The binder covers a patch of the target, an archaeal YCII-related domain-containing protein, made of one face of a helix, a short strand and the neighbouring loops. It is a nanobody of 118 residues, numbered sequentially rather than by an antibody scheme. Every structure and outcome here is a computed prediction, not a laboratory result.

Target: MVKKLYFFCIIKPYRQDFITNPNIEENKIMSDHFNYLKGLLKQKKLYLAGPTLIPEDPTGIIILEAETEEEATKLLNEDPSIKSGMQKIVEFRPIRLSLTRNS

Starting binder: QVQLQESGGGLVQAGGSLRLSCTTSGFTSSLELLSWFRQAPGEEREFVGRILIANDDTRYADSVKGRFTISRDNAKNTFYLQMNSLKTEDTAVYYCAAESSNYFGLYWGQGTQVTVSS

In silico complex, binder last:
Amino acid sequence: MVKKLYFFCIIKPYRQDFITNPNIEENKIMSDHFNYLKGLLKQKKLYLAGPTLIPEDPTGIIILEAETEEEATKLLNEDPSIKSGMQKIVEFRPIRLSLTRNS
Amino acid sequence: QVQLQESGGGLVQAGGSLRLSCTTSGFTSSLELLSWFRQAPGEEREFVGRILIANDDTRYADSVKGRFTISRDNAKNTFYLQMNSLKTEDTAVYYCAAESSNYFGLYWGQGTQVTVSS
């Protein structure tokens, strides 16, 4: 039996200065970020991800699935947007999925 | 390639009106929201308002509420910012920004200058 743990993560861009003229590299990194998470979803290592709908305070919500906290930390730090420094980790904590719609 | 292009900026007298447009192109997935921001010289970027694509729900900054209205043309990839009762403090470069379902960030336009004279 594979033991699954879940980790609640909040990420935010460093890019207050991104407002007026995002460069090509930043757009590519954000595309790589999306594809990375999509890959984790396919591998069953991502439970959900989505941005909040508050454009004046851009925020990404991520729930990772991993067997250990060490694995979850590795998965999060390997995200191209985190690895490049374009986004920062604001929250990282284990959670229990007590109530979900799919049961 | 994803592009947002603002237009309609210019010089206008205080108390006047101006309508900005934002055309979107190159998106391979659906848009989720469109926002307007503005930046005056020497100031930080200021949120102006946003529209959610799913239900056309709008939200505005207090400084423009009741004077500015965001709308869209469903037949075109075009969003509007109607600015009424303009004040000199509305002088800024106005930007549109969009979020799509396949991208966890905002795509930004190049901006259009609005200058309100007394």

At the start, the binder's CDR3 residues 102 to 104 lie along the target helix from N27 to L37. Its CDR1, CDR2 and framework meet the target loop carrying L53, P55 and E56. Each design is made from the working design, the best so far, and compared with it. All swaps are in the binder.

## Design 1: L33V and Y103F

The variant with L33V in CDR1 and Y103F in CDR3 is predicted to bind about as tightly as the starting binder. The shorter valine only grazes target L53 and P55, where leucine rests against both. Phenylalanine gives up tyrosine's hydrogen bond to target N27 but still lies against N27, M30 and S31. The pair seems tolerated, but neither swap is kept.

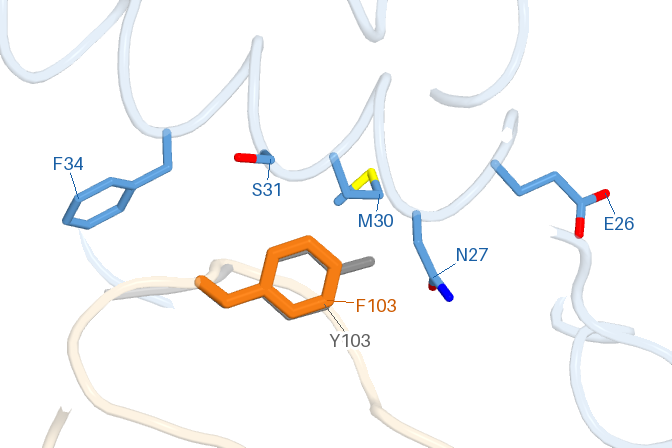
Y103F near target N27, M30 and S31, with the old side chain gray, the new one orange and target residues blue. The close-ups each come from a single predicted structure, whose polar contacts are dashed; a bond that most other predictions lack is treated as absent in the text.

## Design 2: S101T and G105I

Together, the CDR3 swaps S101T and G105I do not appreciably alter predicted binding. Position 101 still just brushes target F34, while isoleucine presses on target M30 and S31, adding contact that glycine lacks. The binder shifts, however, and its S35 and F37 leave target P55. Gains and losses may cancel, and the working design stays.

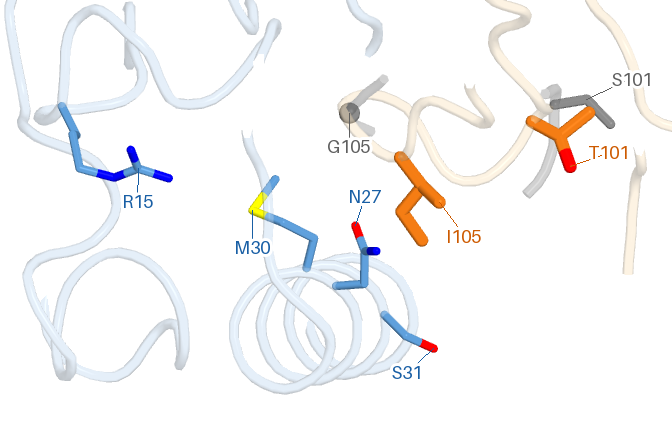
G105I and S101T with target R15, N27, M30 and S31.

## Design 3: N102D

Introduced into CDR3, N102D has essentially no effect on modelled binding. Aspartate is about the size of asparagine and sits against target F34 just as it does, suggesting that a negative charge is acceptable here. The swap is not carried forward.

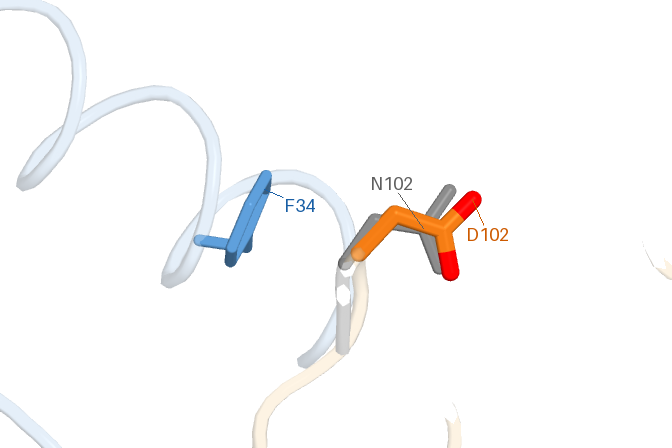
N102D beside target F34.

## Design 4: R50T and G105D

The computed outcome for R50T in CDR2 with G105D in CDR3 is a loss. Beforehand, arginine leans on target P55 and glycine skims target M30. Afterwards the binder cannot be placed reliably, so contacts cannot say which swap is responsible. The pair is dropped.

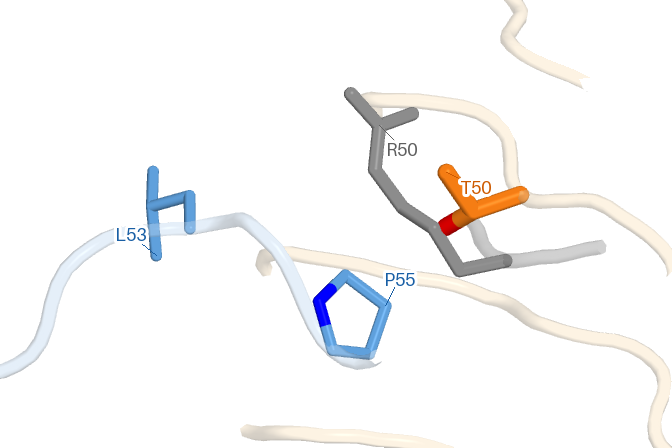
R50T with target L53 and P55.

## Design 5: L33A

L33A is predicted to weaken binding. Leucine spans target L53 and P55, and the alanine variant has no dependable bound structure. Since valine passes in design 1, a plausible reading is that this nonpolar contact survives some trimming, but not reduction to a methyl group. Leucine stays.

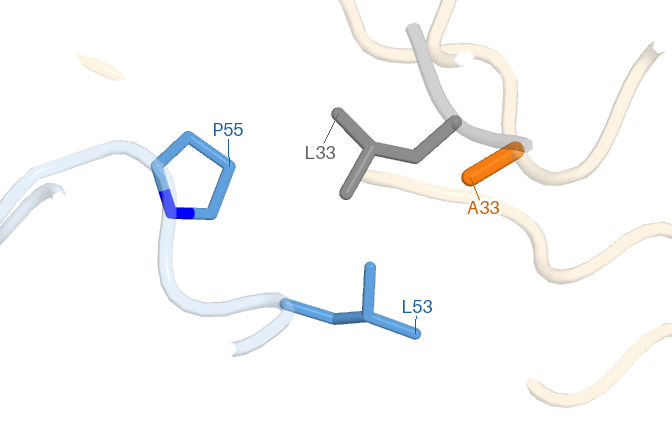
L33A with target L53 and P55.

## Design 6: Y103F and L106Q

Y103F with L106Q, both in CDR3, brings a large improvement in predicted affinity. Phenylalanine again trades the hydrogen bond to target N27 for packing along N27, M30 and S31. Leucine 106 hardly reaches target F18 and P55, whereas glutamine's amide forms a hydrogen bond to the backbone of P55. Because design 1 contains Y103F and gains nothing, glutamine is the likelier cause, though it is not tested alone. Both swaps enter the working design.

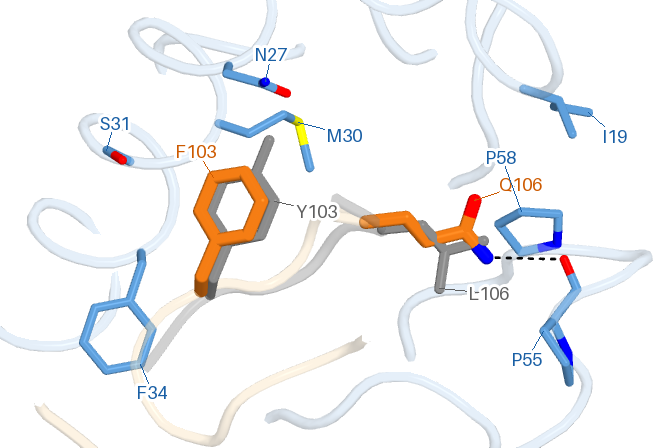
Y103F and L106Q with target residues including N27, M30, S31 and P55.

## Design 7: L52W and N102F

The variant with L52W in CDR2 and N102F in CDR3 is expected to bind far less tightly than the working design. The original side chains rest on target L53 and F34 respectively, and no trustworthy arrangement emerges with the replacements. Either ring may be too bulky for its site. Neither is kept.

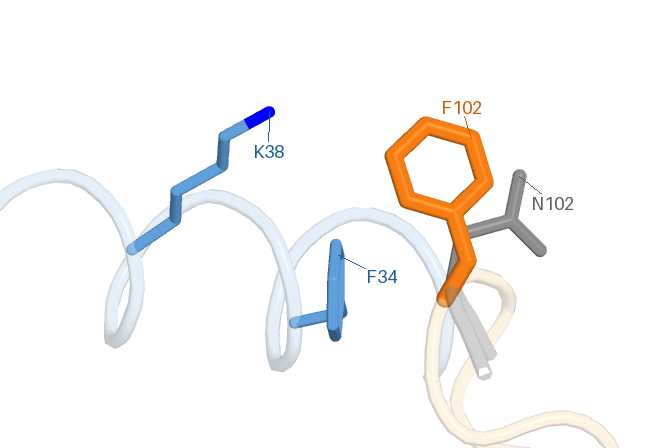
N102F, laid onto the earlier design's pose, near target F34 and K38.

## Design 8: N102Y

On its own, N102Y sharply reduces predicted binding. Tyrosine still meets target F34, and the binder's F104 even adds contact with target A49 and G50, so the contacts do not explain the loss. Taken with the tolerated aspartate and the phenylalanine in design 7, it suggests that position 102 prefers a small side chain. Asparagine stays.

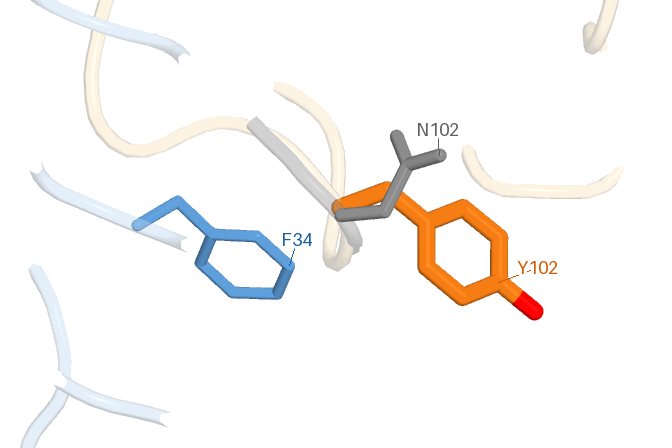
N102Y beside target F34.

## Design 9: R50Y and F104Y

Introduced together, R50Y and F104Y severely impair modelled binding. In the working design, R50 touches target P55, and F104 nestles among target H33, F34, L37 and P51. A hydroxyl could be costly in that largely nonpolar pocket, but the variant's placement is uncertain and the new ring at 50 may also matter. Both are discarded.

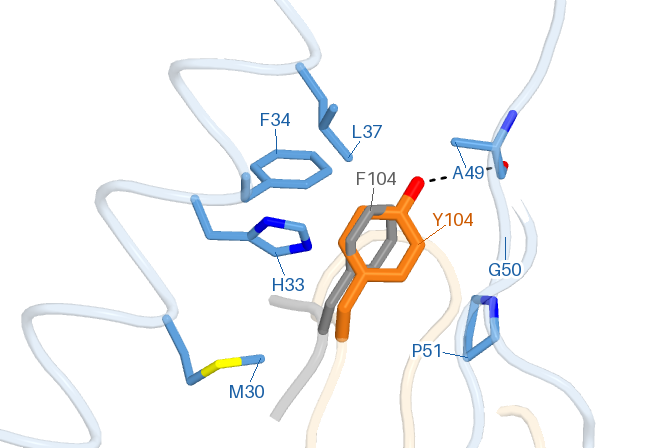
F104Y among target residues including H33, F34, L37 and P51.

## Design 10: F103K

Against the working design, F103K comes out as a predicted loss. Phenylalanine covers target N27, M30 and S31, while lysine only skims N27 and F34. Other contacts go too, including the hydrogen bond from binder Q106 to target P55. A flat ring probably steadies CDR3 on the helix better than a flexible, charged chain, and F103 is retained.

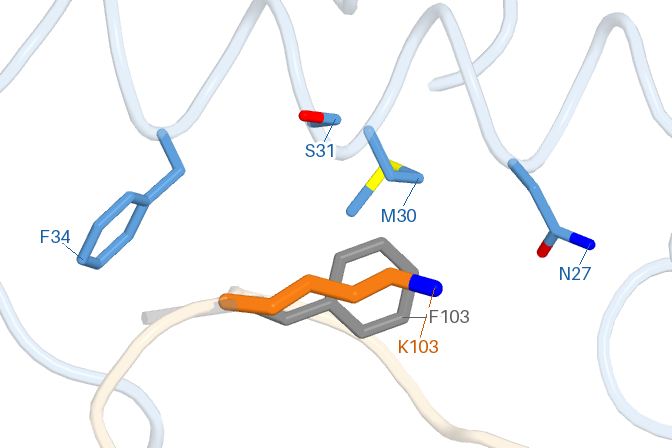
F103K with target N27, M30, S31 and F34.

## Design 11: F103P and Q106L

F103P with Q106L is predicted to weaken binding greatly. No reliable complex results, but chemistry offers possible reasons. Proline removes the ring that lies on the target helix and constrains the CDR3 backbone, while leucine's side chain cannot hydrogen bond to target P55. The working design is unchanged.

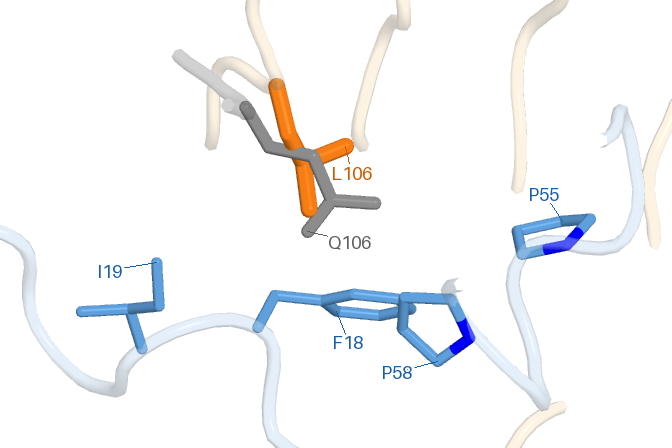
Q106L with target F18, I19, P55 and P58.

## Design 12: R59M and E99Y

R59M in CDR2 with E99Y in CDR3 gives a steep decline in computed affinity. R59 forms a salt bridge with target E56, which uncharged methionine cannot replace. E99 lightly touches target T52 and P55, where tyrosine might crowd. With the variant's position unresolved, either explanation is possible, and both swaps are dropped.

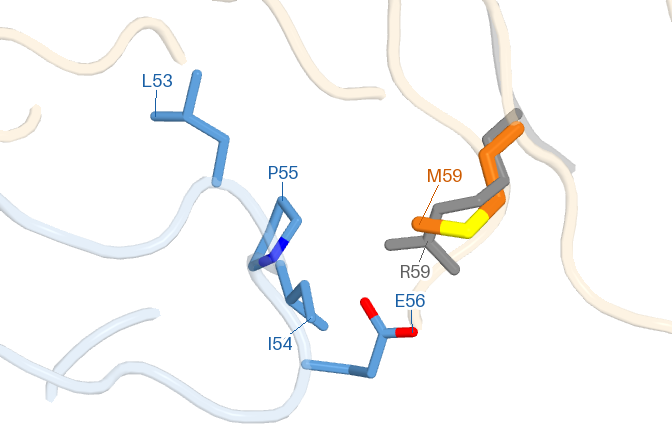
R59M with target L53, I54, P55 and E56.

## Design 13: L52N

The L52N variant is predicted to bind much less tightly than the working design. Leucine makes a nonpolar contact with target L53, and with polar asparagine the binder finds no convincing placement. Tryptophan here also belongs to a losing design, so both greasiness and moderate size may count. L52 stays.

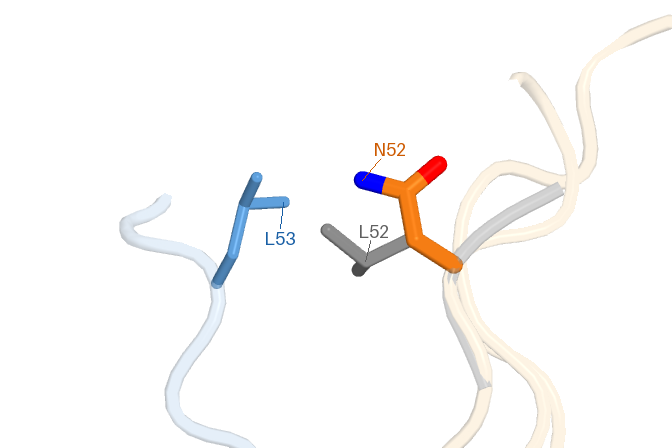
L52N, laid onto the earlier design's pose, beside target L53.

## Design 14: R50T

By itself, R50T boosts predicted binding. Threonine rests on target P55 as arginine does, and the binder's F47 loses its contact with that proline, so the contacts offer no clear reason. Perhaps a compact side chain fits more easily than arginine or the tyrosine of design 9. The result also casts suspicion on G105D in design 4, although the background differs. R50T joins the working design.

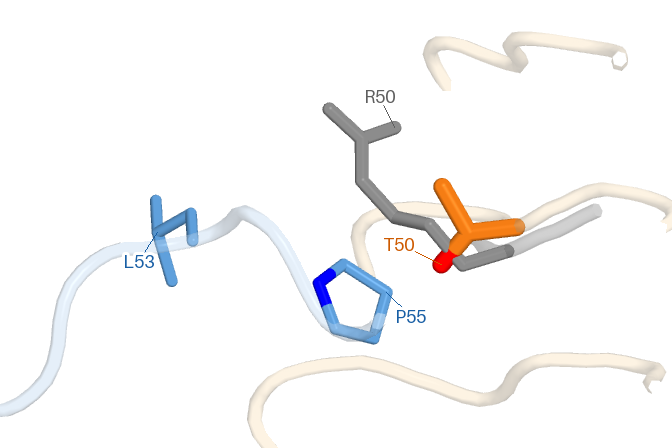
R50T with target L53 and P55.

## Design 15: F104Y and Q106Y

The modelled outcome for F104Y with Q106Y is a large loss. Tyrosine 104 meets target S31 and F34, giving up phenylalanine's hold on H33, L37 and P51. Tyrosine 106 touches target P55 without glutamine's hydrogen bond, and the binder's F103 loses contact with target N27 and S31. Either swap could be responsible, and neither is kept.

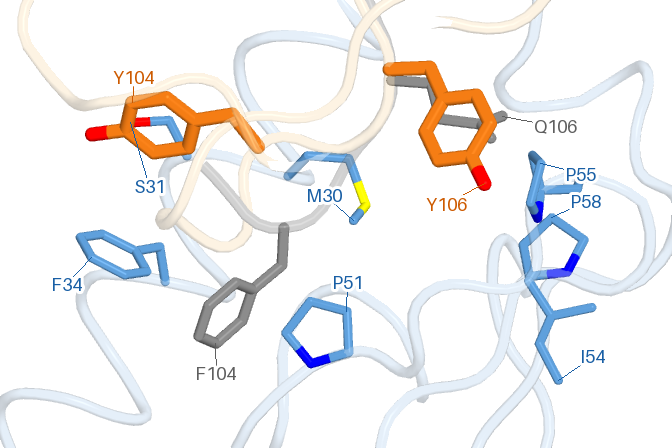
F104Y and Q106Y with target residues including S31, F34, P51 and P55.

## Design 16: L33V and Q106L

L33V with Q106L is predicted to weaken binding greatly. Valine maintains contact with target L53 and P55, but leucine 106 lies against target I19, and the bond to the P55 backbone is gone. As L33V is tolerated in design 1, the missing bond is the more likely cause. The working design stands.

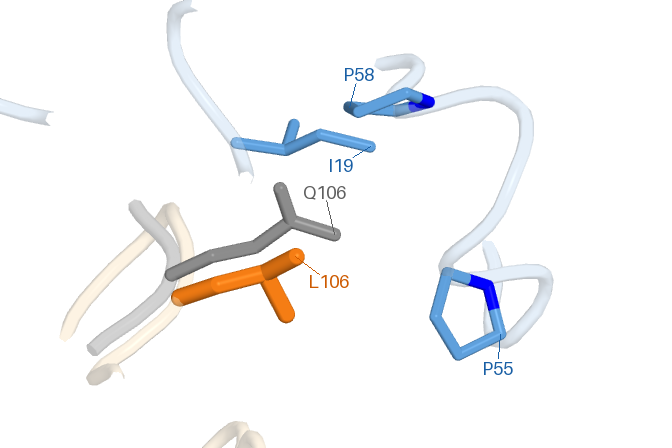
Q106L with target I19, P55 and P58.

## Design 17: N102D and Q106L

N102D with Q106L brings a large decline in expected affinity. Aspartate keeps the contact with target F34, while leucine replaces the backbone hydrogen bond with glancing contacts at target I19 and P55. N102D alone is neutral in the starting binder, which again points to the loss of glutamine. Neither swap is adopted.

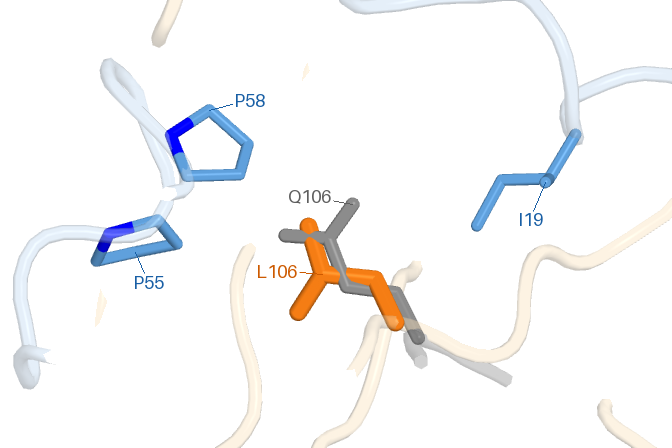
Q106L near target I19, P55 and P58.

## What the target wants

The best design overall is design 14, carrying R50T, Y103F and L106Q. It is predicted to bind far better than the start, with moderate confidence in the modelled interface.

Final binder: QVQLQESGGGLVQAGGSLRLSCTTSGFTSSLELLSWFRQAPGEEREFVGTILIANDDTRYADSVKGRFTISRDNAKNTFYLQMNSLKTEDTAVYYCAAESSNFFGQYWGQGTQVTVSS

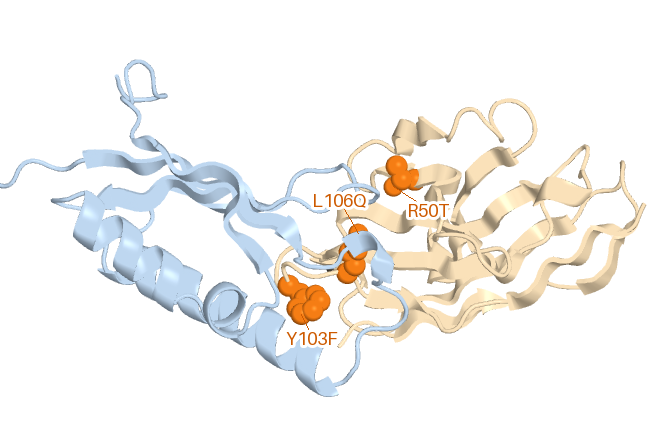
The whole final complex, with the target pale blue, the binder pale orange and the side chains changed by R50T, Y103F and L106Q as orange spheres.

Along the target helix, the predictions favor a binder with an aromatic ring at 103, phenylalanine at 104 in the pocket formed by target H33, F34, L37 and P51, and a small polar residue at 102.

At the target loop from L53 to E56, they favor glutamine at binder position 106, hydrogen bonded to the P55 backbone, with compact threonine at 50 and medium-sized nonpolar side chains at 33 and 52. The salt bridge from binder R59 to target E56 looks worth preserving, though it is never tested alone. The binder's framework residues F37, R45, F47 and W108 also make contact but are not varied.

The predictions disfavor alanine at 33, asparagine at 52, tyrosine at 102 and lysine at 103. Paired swaps also argue, less directly, against adding a hydroxyl at 104 or giving up glutamine at 106.